Interface changes in a nanobody designed against trehalose 6-phosphate phosphatase

The target is trehalose 6-phosphate phosphatase from Corynebacterium.

Target sequence: MTDRIIDAAKSIKLLVVSDFDGTIAGFADDPTQVPINTRTMHALEELALLPNTFVAILSGRDLDNLTSLVELNAPIMLVGSHGAESSSSPVTLSDEQVTVLQRCTTALEAVAEDYPGAYVERKPFHRVFHVRRMDNPEERETALARAREVLSGEDVIVKGGKNIIELAMLDINKGTWIDAVREQLNCDCVVFAGDDVTDEDGFRALGDFDFGVKVGAGESAAHMHLEDDLEAVADMFTALYEARRDYK

Starting nanobody, numbered sequentially along the chain: QVQLVESGGGLVQAGGSLRLACIASGRTFSNYAMAWFRQAPGKEREFVAAILIDLGFLYYGESVKGRFTISRDNAKNTVYLQMNRLKPEDTAVYFCAAVPLSEYGTVDPEDFDFWGQGTQVTVSS

Folding the sequences together gives this model.
């Protein structure tokens, strides 16, 4: 058990945050049958029932999708779209933002028509232009550059990723969500676990008295790495629960 | 200071429904945890439901889970308790309570700073 688990367990008000895919749940061929680790869910539910302890699942999935995959027996916050979707503070786009989003969607879909296999994924506050499955892989960078060009001059946030361009209508990410919620609840400590590059925004929001946990290898702003193993995550959250229970 | 005024209580037959309202005034509504408690004659106050305003985080007591729904209307600074499938055991004075989110930690009545006067709910068999 690390010193950071003990320190988190002793905090006055604790916020426990976990990514979903690759952290709580593994991969499945059927997207409706995601293998959720029950030990991890149990630990998170037990943590959520302790005094001065708040638990969230913070996911890139849209909220409706995330909600359809979990059955909760405790007051866990479900947060989708990297922090932009929660039942607690539903964010909506203005009429002007809806118009911009529709214009950008049309422009991105026009680009995808010129590059067979490219496509636009629609999320409530995001559009993702995908090139990985293009028929002609040599043209991937050209397609990404074209997608970036058609978004040029629009009042939107554009981020690149591996084989994608992502348009975001809101400047909200896992880090900004963590910062806002810890301030509102006046939490002394945040524990955040995640496995992907999109979780790095969350890890960068953490300070010296927080505990960031990266699942798997790779350079990270997290304080600690775990094996790429759902049972290692379960062991960590179980240890946190048992320490928190005993100090509370 | 927050001032809390409950309304919507009354007499109802078992199986019926009531909607309670708690209007908060005098302060910004958004930074509070608000809760409903109830007290039957000769008993301690019992937690019914809570909402963390702006976080929208909801809690329910085991005896009311699935039957009662807490909700909010931020424009009216009002928290509602929709009570369905009422039972005689739900007969009590219902109190609205509030505490700043920064001080909130649990649903113990002792941890809430502000209280309404209460509204009577009577469920006849």
């Amino acid at each position: 058990m690390t010193d950071r688990i003990i320190d988190a367990a002793k905090s006055i008000k604790l916020l426990v945050v976990s990514d979903f895919d690759g952290t709580i749940a593994g991969f499945a061929d059927d997207p409706t049958q995601v293998p959720i680790n029950t030990r991890t869910m149990h630990a998170l539910e037990e943590l959520a029932l302790l005094p001065n302890t708040f638990v969230a699942i913070l996911s890139g999935r849209d909220l409706d999708n995330l909600t359809s995959l979990v059955e909760l027996n405790a007051p866990i916050m479900l947060v989708g779209s990297h922090g932009a979707e929660s039942s607690s503070s539903p964010v909506t786009l203005s009429d002007e933002q809806v118009t911009v989003l529709q214009r950008c969607t049309t422009a991105l879909e026009a680009v995808a028509e010129d590059y067979p296999g490219a496509y636009v994924e629609r999320k409530p506050f995001h559009r993702v232009f995908h090139v990985r499955r293009m028929d002609n892989p040599e043209e991937r960078e050209t397609a990404l550059a074209r997608a970036r060009e058609v978004l040029s001059g629009e009042d939107v946030i554009v981020k690149g990723g591996k084989n994608i361009i992502e348009l975001a209508m809101l400047d909200i990410n896992k880090g900004t969500w963590i910062d806002a919620v810890r301030e509102q609840l006046n939490c002394d400590c945040v524990v955040f676990a995640g496995d992907d590059v999109t979780d790095e925004d969350g890890f960068r929001a953490l300070g010296d008295f927080d505990f960031g946990v990266k699942v798997g290898a790779g350079e990270s702003a997290a304080h600690m790495h775990l094996e790429d193993d759902l049972e290692a995550v379960a062991d960590m959250f179980t240890a946190l629960y048992e320490a928190r229970r005993d100090y509370k | 200071q927050v001032q809390l005024v409950e309304s919507g209580g009354g007499l109802v037959q078992a199986g019926g429904s009531l909607r309670l309202a708690c209007i908060a005034s005098g302060r910004t509504f958004s930074n509070y945890a608000m809760a409903w408690f109830r007290q039957a004659p000769g008993k301690e106050r019992e937690f019914v439901a809570a909402i963390l305003i702006d976080l929208g985080f909801l809690y329910y007591g085991e005896s009311v889970k699935g039957r009662f729904t807490i909700s909010r209307d931020n424009a009216k600074n009002t928290v509602y308790l929709q009570m369905n499938r009422l039972k005689p055991e739900d007969t009590a004075v219902y109190f609205c309570a509030a505490v700043p989110l920064s001080e909130y930690g649990t649903v113990d009545p002792e941890d809430f700073d502000f209280w309404g006067q209460g509204t009577q709910v009577t469920v006849s068999s």

All structures and changes in binding described here are computed predictions, and none has been confirmed by measurement.

1. Predicted binding by the Y104S variant trails far behind that of the current lead, the starting nanobody. Y104, in the binder's CDR3, makes a backbone hydrogen bond to target K13 and lays its ring against target F54, both strand residues. With serine there, the model cannot place the binder reliably. Serine could still offer the backbone bond but has nothing to replace the ring, so the lost aromatic packing is the likely cost.

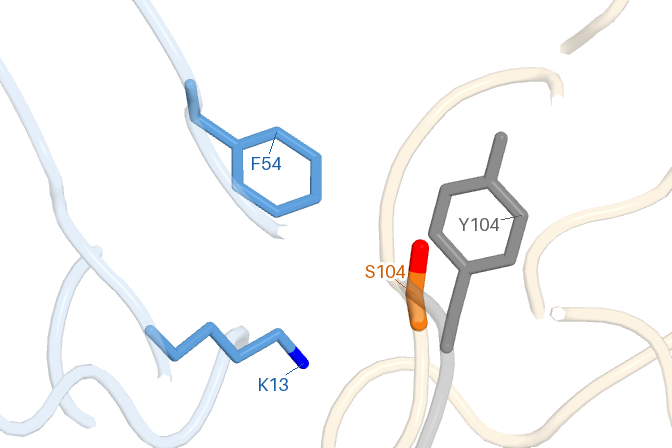
Y104S beside target K13 and F54, with the old side chain in gray, the new one in orange and target residues in blue. Only one of the repeated predictions is pictured each time, with dashes for its possible hydrogen bonds; the text follows the consensus of the predictions, so the two can differ.

2. With E103D, target binding is predicted to stay about level with that of the current lead. This CDR3 residue only grazes target K13, whether it is glutamate or aspartate. Shortening it by one methylene keeps the charge and disturbs no substantial contact, which probably explains the indifference. E103 stays.

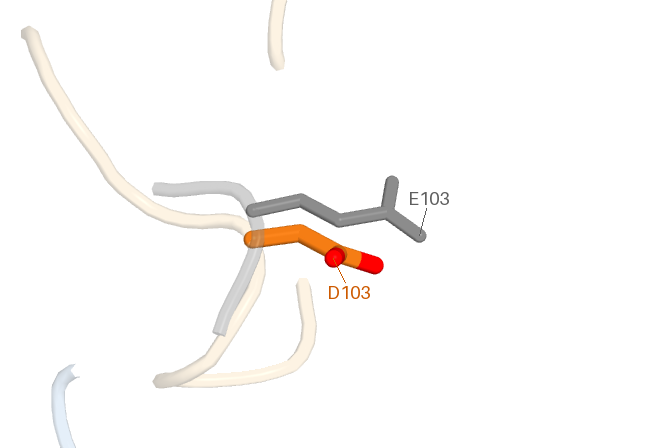
The E103D change, with no target residue near enough to be drawn.

3. Given D54R, the model expects binding that is greatly diminished. D54, in the binder's CDR2, sits just within reach of target S88, S89 and Q184, and the arginine variant has no dependable docking position. So little contact is at stake that the trouble probably comes from what is added: a long, positively charged side chain that this small polar site may not accommodate.

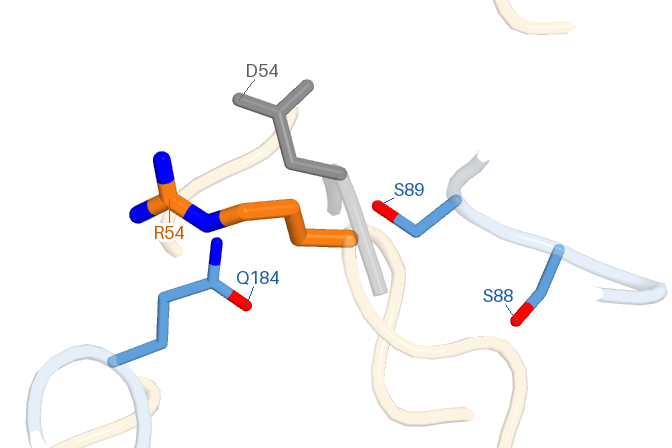
D54R with target S88, S89 and Q184.

4. The L58T/S102T/G105R variant is set against the current lead, and its predicted binding is far inferior. In the lead, L58 of CDR2 only brushes target P75, while in CDR3 the backbone of S102 hydrogen-bonds to target K13 and G105 makes a backbone-to-backbone bond with target N52. The variant yields no convincing complex. G105R is a natural suspect, since glycine allows a close main-chain approach that arginine could obstruct, but the three changes cannot be separated.

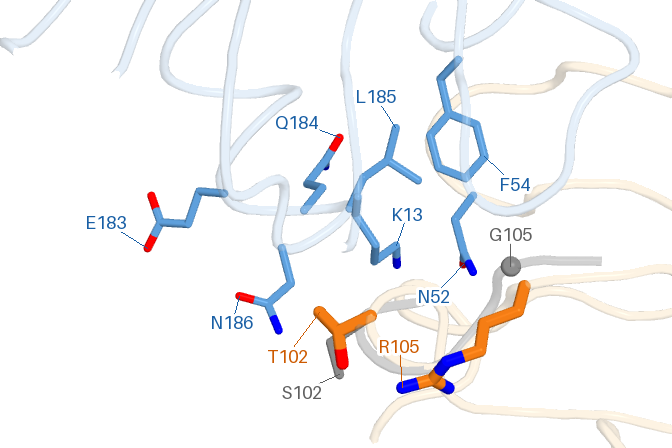
S102T and G105R, laid onto the earlier design's pose, with target residues including K13, N52, F54 and L185.

5. Relative to the current lead, D54E makes the nanobody a roughly equivalent binder in the prediction. Where aspartate hardly reached the target, the longer glutamate packs against target Q184 and hydrogen-bonds to it, and its backbone bonds to target S88. The extra contacts bring no clear benefit, perhaps because they only repay the cost of taking a flexible, charged group out of water. D54 is kept.

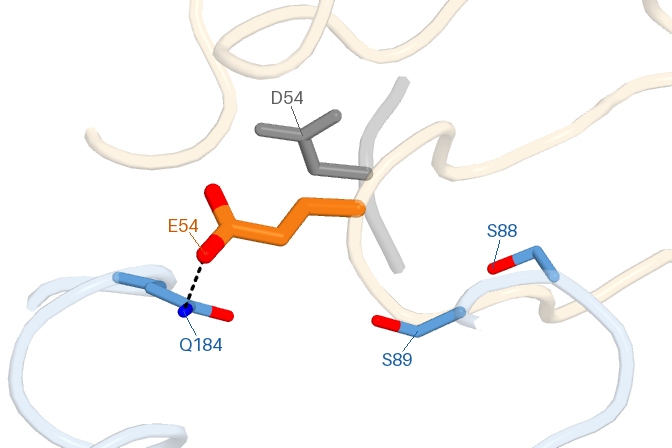
D54E alongside target S88, S89 and Q184.

6. The modelled grip of the F57D variant on the target loosens sharply. F57, in CDR2, rests on target P75, I76 and M77, a hydrophobic stretch running from a loop into a strand. With aspartate, no trustworthy binding mode emerges. The change removes a broad nonpolar surface and would put a carboxylate against side chains that cannot satisfy it, so this patch appears to need a hydrophobic partner.

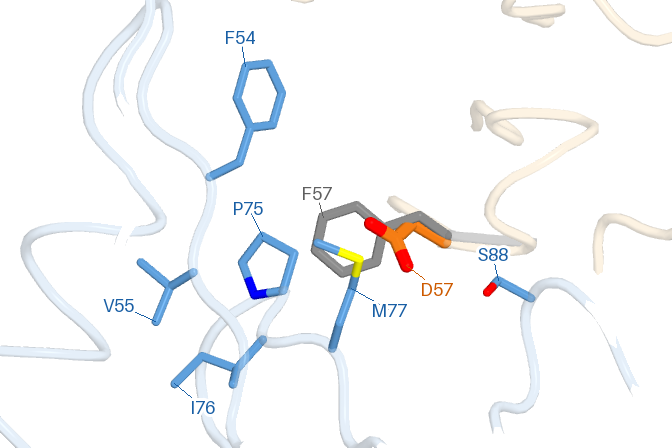
F57D, laid onto the earlier design's pose, with target residues including F54, P75, I76 and M77.

7. Computed binding by the G56R variant falls short of that of the current lead. G56 of CDR2 lightly touches the target loop at S87 and S88, and the placement of the binder becomes uncertain with arginine. A large side chain may crowd that loop, or CDR2 may rely on glycine's backbone freedom to make its turn.

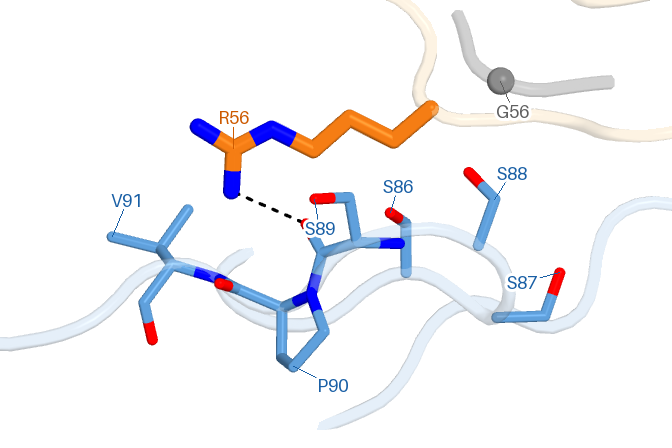
G56R next to the target segment from S86 to V91.

8. With L52I, predicted target binding is much diminished relative to the current lead. Binder L52, in CDR2, has only a glancing contact with target L185, yet its isomer leaves the model unable to settle on a complex. The contacts do not explain so large an effect. Isoleucine branches closer to the backbone, so one possibility is that it disturbs the shape of the loop.

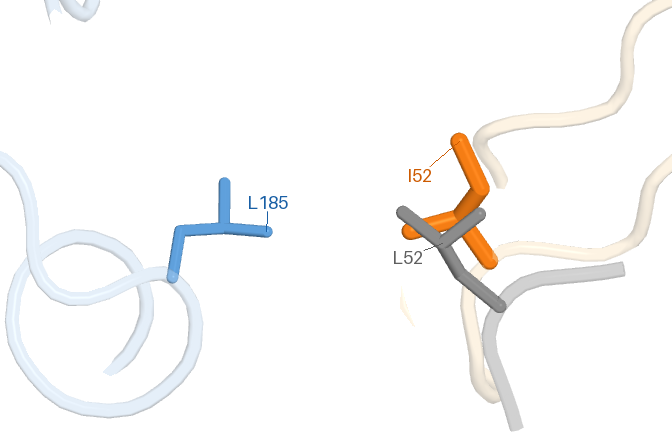
L52I near target L185.

9. Given L101Y, the model expects far weaker binding than for the current lead. L101, in CDR3, makes a backbone hydrogen bond to target K13, and the tyrosine variant cannot be docked with any assurance. That bond does not in itself require leucine. More plausibly, the larger, rigid ring fits poorly beside target Q184 and L185 and displaces the loop.

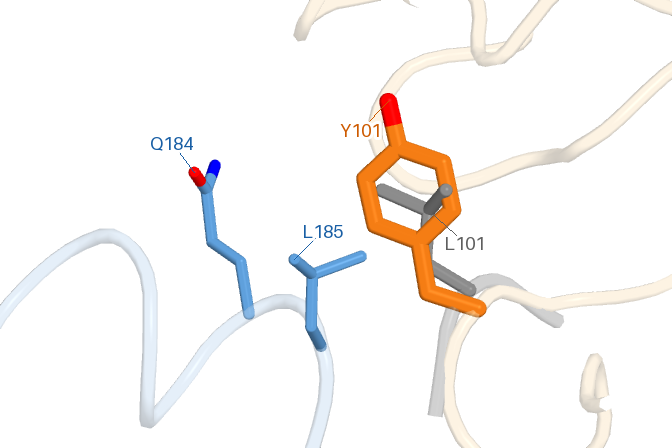
L101Y with target Q184 and L185.

10. The L55V variant is compared with the current lead, and its predicted binding is far superior. Binder L55, in CDR2, packed only on target L185, whereas valine meets V181, Q184 and L185 along the same helix. Its neighbours shift too: binder L52 now packs on target F54, and binder F57 gives up P75 while gaining target F54 and V55. The shorter side chain seems to let CDR2 settle more snugly into the hydrophobic surface between helix and strands. This variant becomes the current lead.

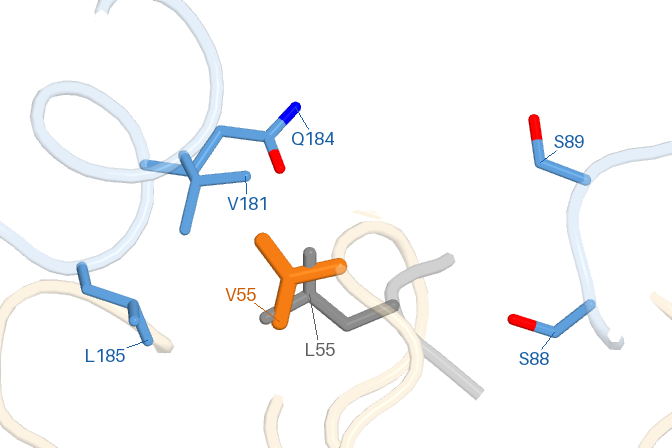
L55V with target V181, Q184 and L185, along with S88 and S89.

11. Relative to the current lead, D54S/F57L/Y104F makes the nanobody a better predicted binder. Binder S54 hydrogen-bonds to target Q184, which the aspartate scarcely reached. L57 lies on target P75, I76 and M77, where F57 had been on target F54, V55 and M77. F104 keeps both the backbone bond to K13 and the packing on target F54, so the tyrosine hydroxyl looks dispensable. Elsewhere, binder L101 takes over from binder V55 in packing on L185 and loses its own bond to K13. Each change suits its surroundings, but none can be credited alone, and all three are carried forward.

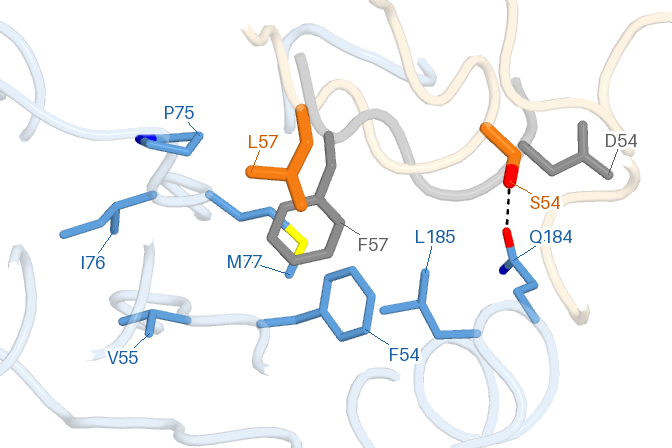
F57L and D54S with target residues including P75, I76, M77 and Q184.

12. The predicted grip of the L58R variant on the target tightens relative to the current lead. Arginine, like leucine, only skims target P75, and the one contact that changes is a lost backbone hydrogen bond from binder G56 to target S88. The contacts therefore do not account for the gain, though a charged residue may simply suit this peripheral CDR2 position better than a hydrophobic one. R58 joins the lead.

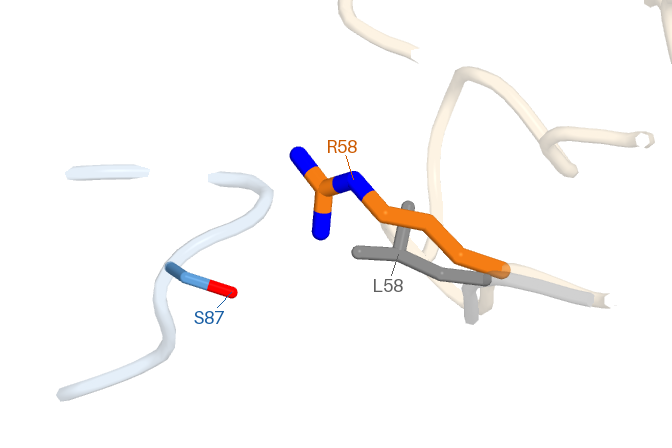
L58R with target S87.

13. Modelled binding by the L52Q/L57Y/R58K variant lags far behind that of the current lead. In the lead, binder L52 packs on target F54, L57 covers target P75, I76 and M77, and R58 is at the margin. The variant has no well-defined position on the target. Lysine conserves the charge, but the other two changes bring polar groups to hydrophobic contacts, and tyrosine adds bulk as well. Either could be responsible, and their shares are unknown.

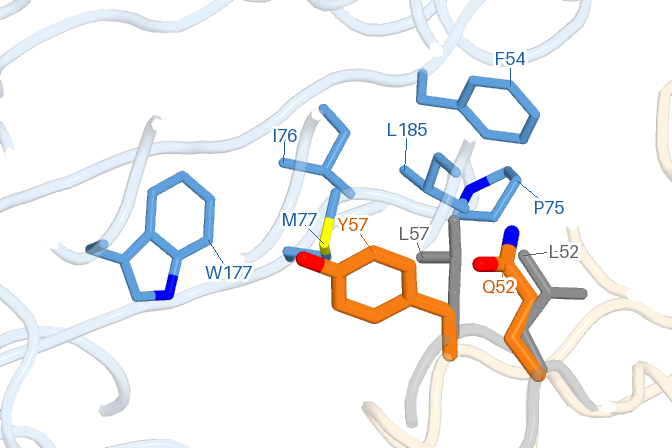
L57Y and L52Q, laid onto the earlier design's pose, with target residues including F54, P75, I76, M77 and L185.

14. With L52Q/G56D/F104S, target binding is predicted to diminish compared with the current lead. Binder Q52 still packs on target F54, and D56 hydrogen-bonds to target S87, where glycine merely approached S88. S104 keeps the backbone bond to K13 but loses the packing on target F54. Binder L101 regains its bond to K13, while the bonds to target S88 from the binder's V55 backbone and framework residue R72 disappear. The new polar contacts apparently do not make up for the losses. The result agrees with Y104S in favoring a ring at 104, although that change is not isolated here.

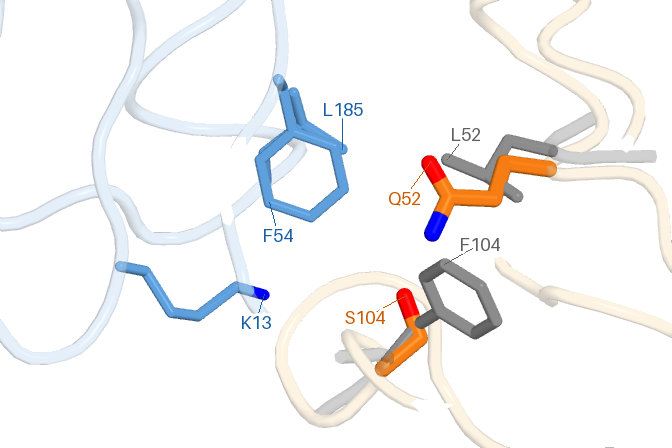
F104S and L52Q with target K13, F54 and L185.

15. Given L52Y, the model expects binding well below that of the current lead. Tyrosine packs on target F54 as leucine did, and binder Y59 even gains a contact with target L49, so the contacts offer no explanation. Taken with L52I, the result suggests that position 52 is particular about shape, and that a larger ring may be hard to fit between target F54 and L185.

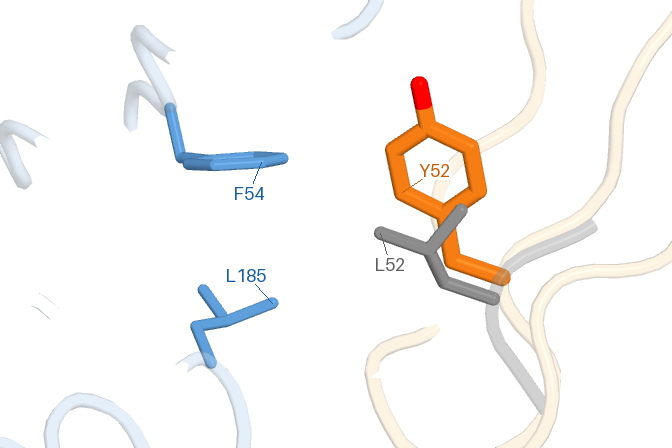
L52Y with target F54 and L185.

16. The S54H variant is set against the current lead, and its computed binding is inferior. Histidine retains the backbone hydrogen bond to target S88 but loses the one serine makes to target Q184. That loss is a plausible contributor, though D54E showed that making the bond does not guarantee a gain. Since arginine also fares poorly here, bulk without a negative charge may be part of the problem. S54 stays.

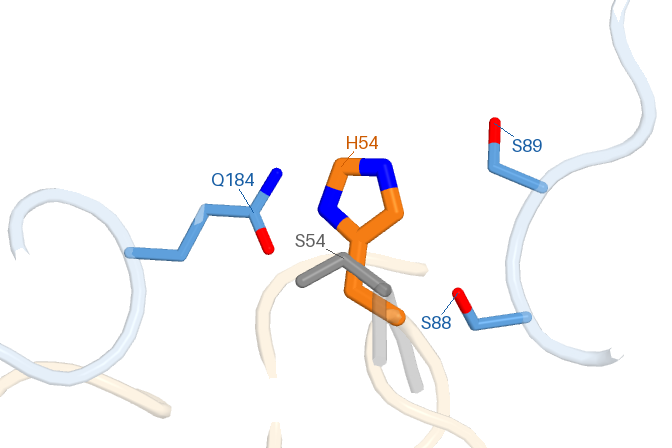
S54H with target S88, S89 and Q184.

The best design overall is the variant from paragraph 12, which carries D54S/L55V/F57L/L58R/Y104F. It is predicted to bind far better than the starting nanobody, and its interface is modelled with confidence.

Final sequence: QVQLVESGGGLVQAGGSLRLACIASGRTFSNYAMAWFRQAPGKEREFVAAILISVGLRYYGESVKGRFTISRDNAKNTVYLQMNRLKPEDTAVYFCAAVPLSEFGTVDPEDFDFWGQGTQVTVSS

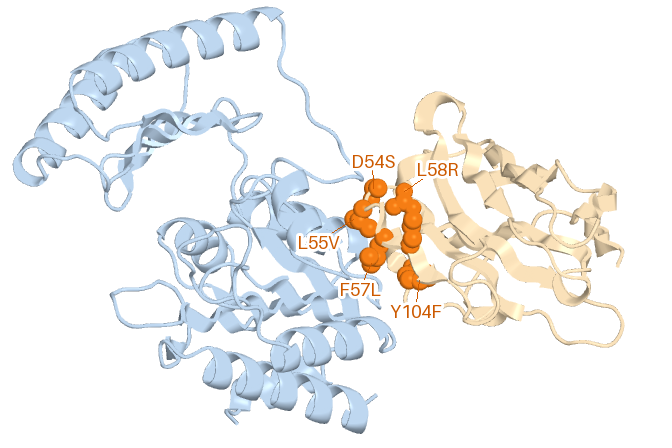
The whole final complex, with the target in pale blue, the binder in pale orange and the side chains that differ from the start as orange spheres.

For this target, the predictions favor well-fitted hydrophobic side chains surrounded by hydrogen bonds that are largely made through the backbone. In CDR3, they favor an aromatic ring at binder position 104 against target F54, with or without a hydroxyl, and leucine at 101 against target Q184 and L185. The backbones of S102 and F104 bond to target K13, that of G105 pairs with target N52, and T106 rests on target P51. Position 103 accepts either acidic residue.

In CDR2, they favor leucine at 52 against target F54 and a nonpolar residue at 57, leucine or phenylalanine, on the P75 to M77 patch, with Y59 also covering P75. Valine at 55 is the clearest single gain, although its main contact in the final model is a backbone bond to target S88. Serine suits position 54, bonding to target Q184 and through its backbone to S88, which framework R72 also engages; acidic residues are tolerated at 54 too. Glycine is best kept at 56, and arginine is preferred to leucine at 58 for reasons the contacts leave open.

The predictions argue against stripping the ring from 104, putting an acid at 57, replacing L52 with isoleucine or tyrosine, or enlarging 101 to tyrosine. They also disfavor arginine or histidine at 54 and arginine at 56, beside the target's serine-rich loop. Added contacts alone are a poor guide here, since several variants gain them with no predicted improvement in binding.